# Mutating a minibinder against a CGNR zinc finger protein

The target is a zinc finger CGNR domain-containing protein from Ktedonobacteraceae.

Target sequence: MEAACLDFFCSERRDYRGDGRVIEDRLKQPVWLEQFLTRWNLHIGSVPDQRVLEELSKLRSQLRRIVEHLNAGQHLSDEEIALLNDYLQAISFRHRLSRQENTYVLQEDALVKDWRWVQAEIVVSFVEVVSQSEPSRIKICENQQCRWIYYDESRGHSRRWCSPICANIMRVRHFRERQRNQNRQQDNIRQ

Starting binder sequence: NLLLEKYRRSPRLRAQLRRRGFTDREVRRALSAMAPYFTPEQIAGLDDDDIEQIVRHYYRHDG

A model of the two together, with the target as the first chain:
């Protein structure tokens, strides 16, 4: 699954092999942000100021909290729906009919494409991802040092990690814990 | 590198990753970097979607 909201969650990078601390906030990197906006056709021709960056960071935290509720087996609360609607309803659209080749295309054009439009489109992407299945397939990686938000494409909704990399990291950690316990047990027997 | 070899042997996987927007060079760089985290037995069990997720993981986390 590729979606603007999933890429947006990738803007916070953690030391997933180590202690899990935040090592990078890519929203504060102009090159990364420009690439994200370009990929998702959200470029608006202005440079984000500090207030916009803080608003994007807040949106990321709000959406992550919603994913935490969904992972716990809950549905969107009325308060969460109202929050999402605050973003969605901040922007107005109009319909436009156009001719493309030998057919007609009905489009929706935002009246104003500013940073509120960018935030609204990220929320549209999030709502589309959340609404594709019940229970939702949007999940948080169970490697506590990782915590990346991913889309679980497995048939049984049973995936626990964002990738085979984190699955293997957790398997290695478990193996090392067993070795330490076995070594302690053998040392005790020798005494 | 068994992970790179698996990629090279599968025209279907190469086409899948190209459709996802990865060049051959990008895929090989990611798989070379991530291969040490897998045993040969684990690599044998990875399917095309697993390998795509390894490549995506590298570029989202490390690259």

All structures, gains, losses and neutral effects described here are computed, not measured.

## Tyr37 to Glu

What happens on mutating Tyr37 to Glu in the binder's third helix?

Result: The mutation is predicted to strengthen binding. The starting design has no reliable placement on the target, whereas Glu37 forms a salt bridge with target Arg17, rests against Ile165 and makes a backbone hydrogen bond to Asn168. Charge pairing may help orient the binder. This mutant becomes the template, the best design so far.

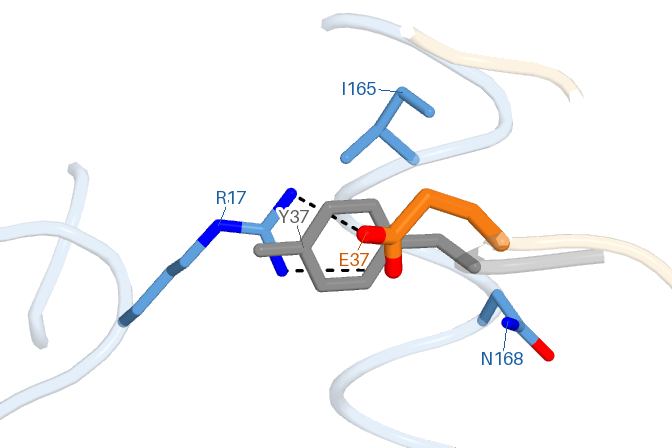
Tyr37 to Glu, with the old side chain gray, the new one orange, and target Arg17, Ile165 and Asn168 blue. These views use one predicted model apiece and draw its polar contacts as dashes; the description keeps to bonds found in a majority of the models.

## Arg20 to Thr and Glu37 to Pro

How does the binder fare with Arg20 to Thr in helix 2 and Glu37 to Pro in helix 3?

Result: The pair is predicted to weaken binding, so the template stays. Position 20 only grazes the target with either residue. Pro37 keeps the backbone hydrogen bond to target Asn168 but loses Arg17 and Ile165, a plausible cause, though neither mutation is tested alone.

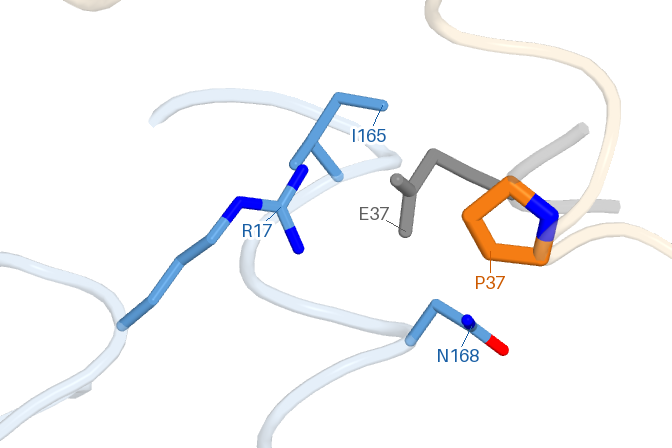
Glu37 to Pro, beside target Arg17, Ile165 and Asn168.

## Met34 to Lys and Asp62 to Glu

What follows from Met34 to Lys in binder helix 3 and Asp62 to Glu in helix 5?

Result: Predicted binding is about the same, and neither mutation is kept. Lys34 still touches target Ile165 but brings a positive charge near Arg17, and binder Glu37 loses its Ile165 contact. Glu62 preserves the hydrogen bond and packing with target Tyr16.

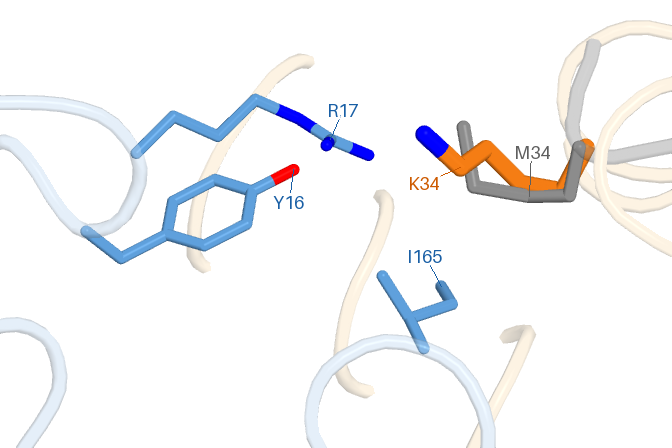
Met34 to Lys, with target Tyr16, Arg17 and Ile165.

## Gln42 to Leu

What does Gln42 to Leu do in binder helix 4?

Result: It is predicted to destabilize the complex greatly and is dropped. Gln42 hydrogen-bonds to target Asn168, which leucine's nonpolar side chain cannot do. That loss may explain why the mutant has no dependable binding arrangement.

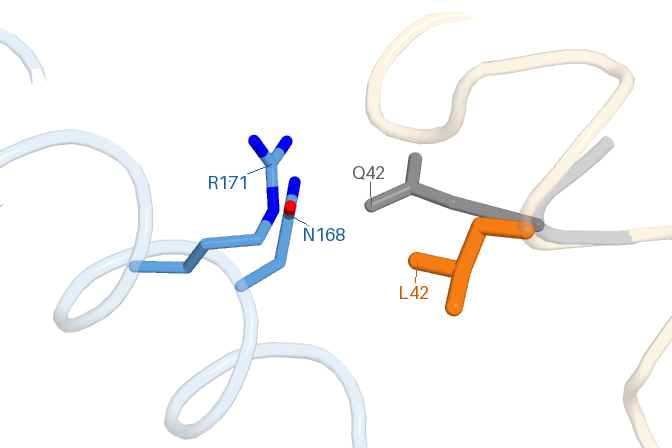
Gln42 to Leu, laid onto the template's pose, with target Asn168 and Arg171.

## Phe38 to Gln and Gln42 to Glu

What about Phe38 to Gln in a binder loop, together with Gln42 to Glu?

Result: This mutant is far inferior by the score and is discarded. In the template, Phe38 lies against target Pro164 and Ile165 while Gln42 bonds to Asn168; the mutant cannot be placed with confidence. Lost hydrophobic packing, the new charge or both could be responsible.

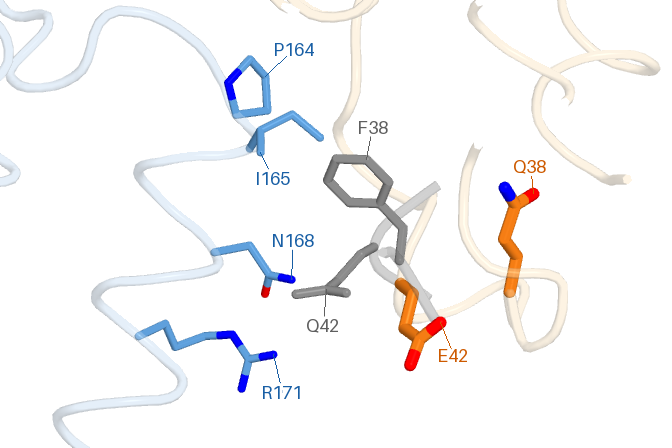
Phe38 to Gln and Gln42 to Glu, overlaid on the template's pose, with target Pro164, Ile165, Asn168 and Arg171.

## His57 to Asn

How does His57 to Asn in binder helix 5 affect the complex?

Result: It is predicted to impair binding severely, so His57 stays. Histidine hydrogen-bonds to target Tyr16 and Ser163 and fits against both, as well as Ile165. With asparagine, no convincing interface forms. Although polar, it may be too small to span these partners.

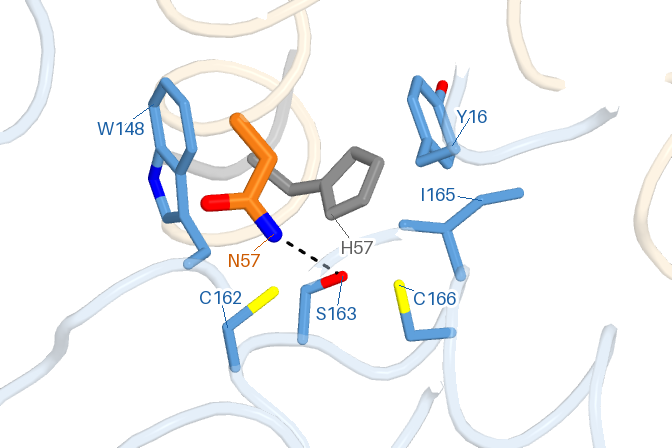
His57 to Asn, among target residues including Tyr16, Ser163 and Ile165.

## Arg60 to His

What is the effect of Arg60 to His, further along binder helix 5?

Result: It is predicted to improve binding and joins the template. Like arginine, His60 sits against target Cys10 and Trp148, and it adds hydrogen bonding to Arg26, partly through the backbone. A compact, mostly neutral ring probably suits that positive neighbor better than another arginine does.

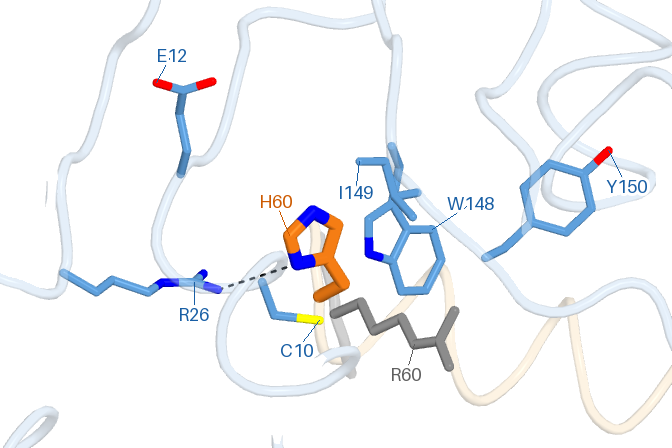
Arg60 to His, near target residues including Cys10, Arg26 and Trp148.

## His57 to Leu

How does the updated template respond to His57 to Leu?

Result: The mutation is predicted to diminish binding sharply and is not kept. The binder no longer has a well-defined position. Leucine offers bulk but cannot reproduce the hydrogen bonds to target Tyr16 and Ser163. Together with the asparagine mutant, this suggests that both shape and polarity matter.

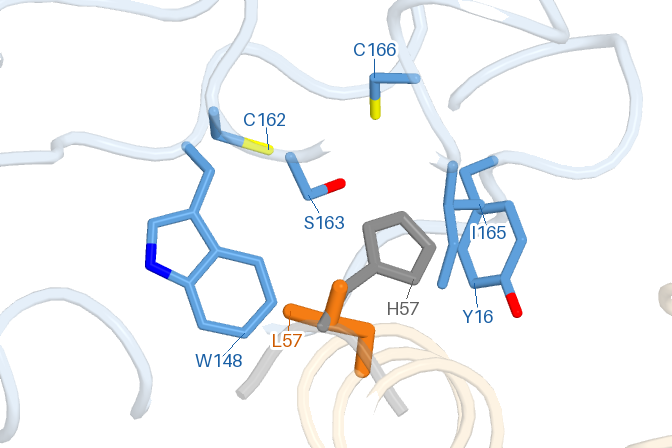
His57 to Leu, with target Tyr16, Ser163, Ile165 and their neighbors.

## Asp50 to Val and Gln53 to Met

What comes of combining Asp50 to Val and Gln53 to Met in binder helix 5?

Result: The combination is predicted to weaken binding, and the template stands. Val50 still meets target Pro164 but gives up the salt bridge to Arg159, while Met53 trades target Ser163 for Arg159. Binder Phe38 and Leu46 also lose touch with target Asn168 and Pro164, respectively. The cost cannot be assigned to either mutation.

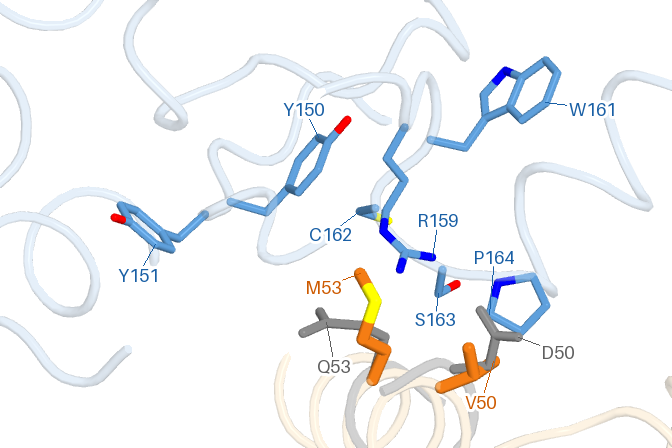
Asp50 to Val and Gln53 to Met, near target residues including Arg159, Ser163 and Pro164.

## His57 to Pro

What happens with His57 to Pro in the binder?

Result: It is predicted to destabilize the complex severely and is rejected. No trustworthy bound structure emerges. Proline removes the imidazole that engages target Tyr16, Ser163 and Ile165, and it may also distort helix 5.

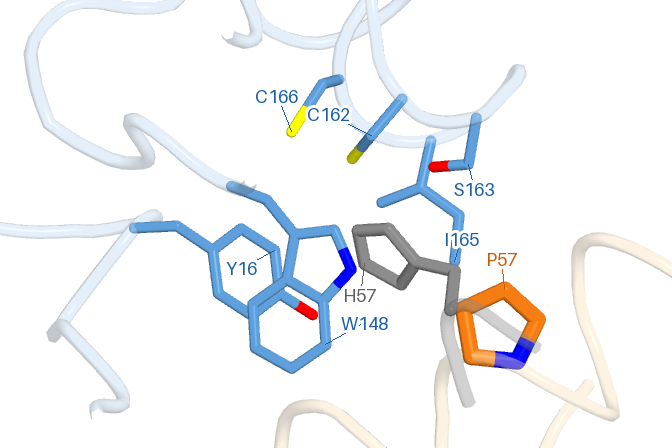
His57 to Pro, with target residues including Tyr16, Ser163 and Ile165.

## Phe38 to Leu and Asp50 to Gln

How do Phe38 to Leu in the binder loop and Asp50 to Gln in helix 5 perform together?

Result: They are predicted to boost binding, and both enter the template. Leu38 keeps target Ile165 and Asn168 but leaves Pro164. Gln50 still touches Pro164, without the Arg159 salt bridge. Binder Gln53 gains contact with target Arg159, and binder Ile54 with target Ile165. This repacking may outweigh the lost bridge, though neither mutation can take sole credit.

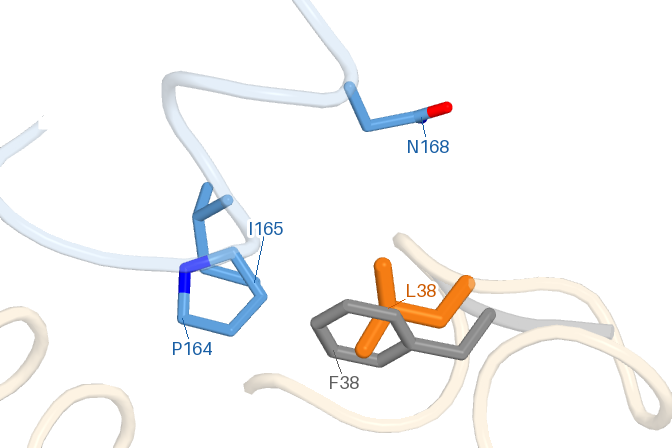
Phe38 to Leu, with target Pro164, Ile165 and Asn168.

## Ile54 to Met

What does Ile54 to Met change in binder helix 5?

Result: It is predicted to impair binding greatly, so Ile54 remains. Isoleucine touches target Pro164 and Ile165, methionine only Pro164. Binder Leu38 and Gln53 lose target Ile165 and Arg159, respectively, although binder Asp47 gains a salt bridge to Arg159. Isoleucine's branched shape appears to support the surrounding packing.

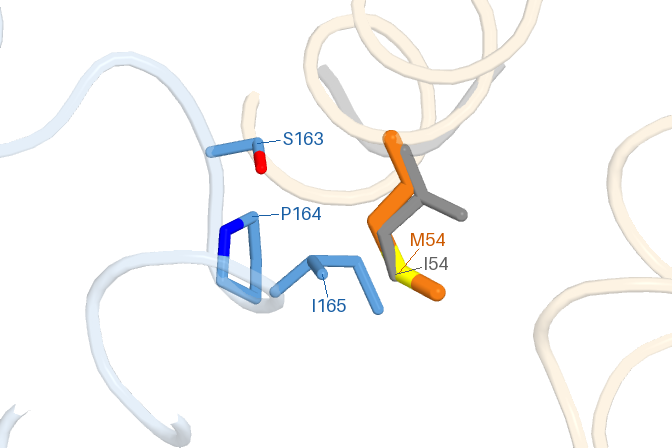
Ile54 to Met, beside target Ser163, Pro164 and Ile165.

## Arg56 to His

How does Arg56 to His in binder helix 5 compare with the template?

Result: It is roughly equal by the score and is not adopted. The salt bridge to target Glu2 disappears, and His56 only brushes target Trp148. That bridge seems to contribute little.

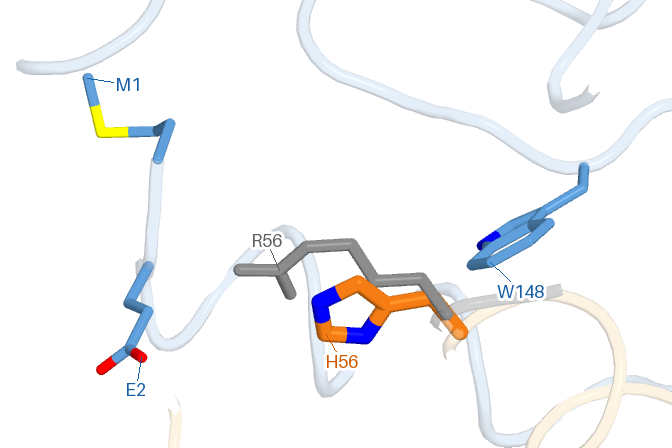
Arg56 to His, with target Met1, Glu2 and Trp148.

## Gln53 to Arg

What follows from Gln53 to Arg in the same helix?

Result: Binding is predicted to be essentially unchanged, and Gln53 stays. Glutamine lies against target Arg159 and Ser163. Arginine reaches target Tyr150, Cys162 and Ser163 and hydrogen-bonds to the backbone of Trp161 and Cys162, but repulsion from nearby Arg159 may cancel the benefit.

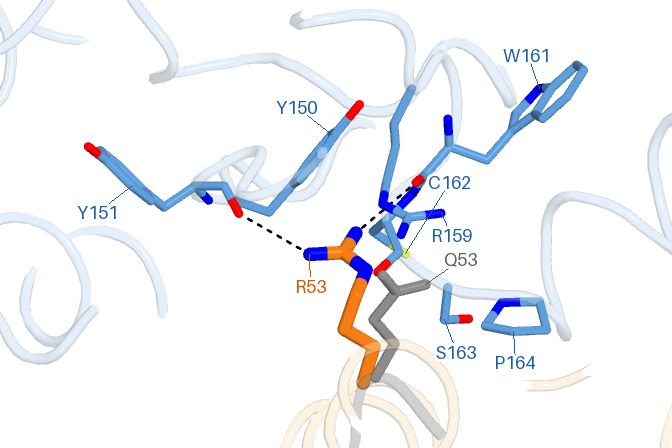
Gln53 to Arg, with target residues including Tyr150, Arg159, Trp161, Cys162 and Ser163.

## Ser32 to Ala

What is the effect of Ser32 to Ala in binder helix 3?

Result: The predicted effect is about neutral, and the template is retained. Consistent with this, neither residue makes lasting contact with the target.

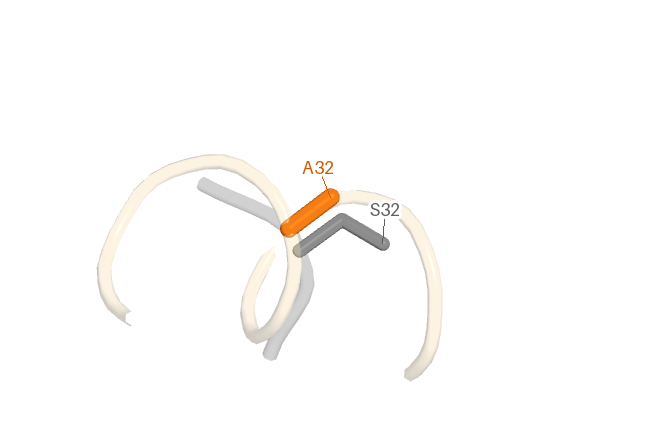
Ser32 to Ala, with no target residue close enough to be drawn.

## The final design

The overall best design carries Tyr37 to Glu, Phe38 to Leu, Asp50 to Gln and Arg60 to His. It is far superior to the start by the score, and its interface is predicted with confidence.

Final binder sequence: NLLLEKYRRSPRLRAQLRRRGFTDREVRRALSAMAPELTPEQIAGLDDDQIEQIVRHYYHHDG

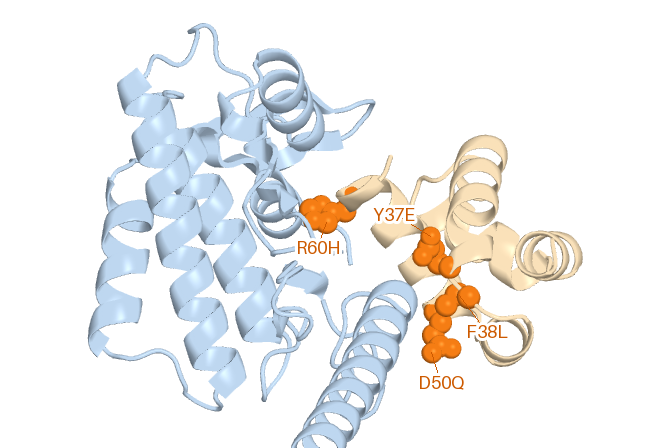
The final complex, with the target pale blue, the binder pale orange, and side chains that differ from the start as orange spheres.

## What does this target want from a binder?

The predictions favor close hydrophobic packing around target Pro164 and Ile165, supplied by binder Ile54 with Leu38, Met34 and Leu46. Around this patch they favor polar binder residues: acidic Glu37 facing target Arg17, the Gln42 amide facing Asn168, the His57 ring bridging Tyr16 and Ser163, and His60 beside Trp148 and Arg26. Binder Gln50 and Gln53 add packing, while His61 and Asp62 lie against target Tyr16.

Salt bridges to target Glu2 and Arg159 appear dispensable, and binder positions 32, 34, 53, 56 and 62 tolerate some change. The predictions argue against Asn, Leu or Pro at 57, Met at 54 and Leu at 42. They also disfavor Thr20 with Pro37, Gln38 with Glu42, and Val50 with Met53, each tested only as a pair.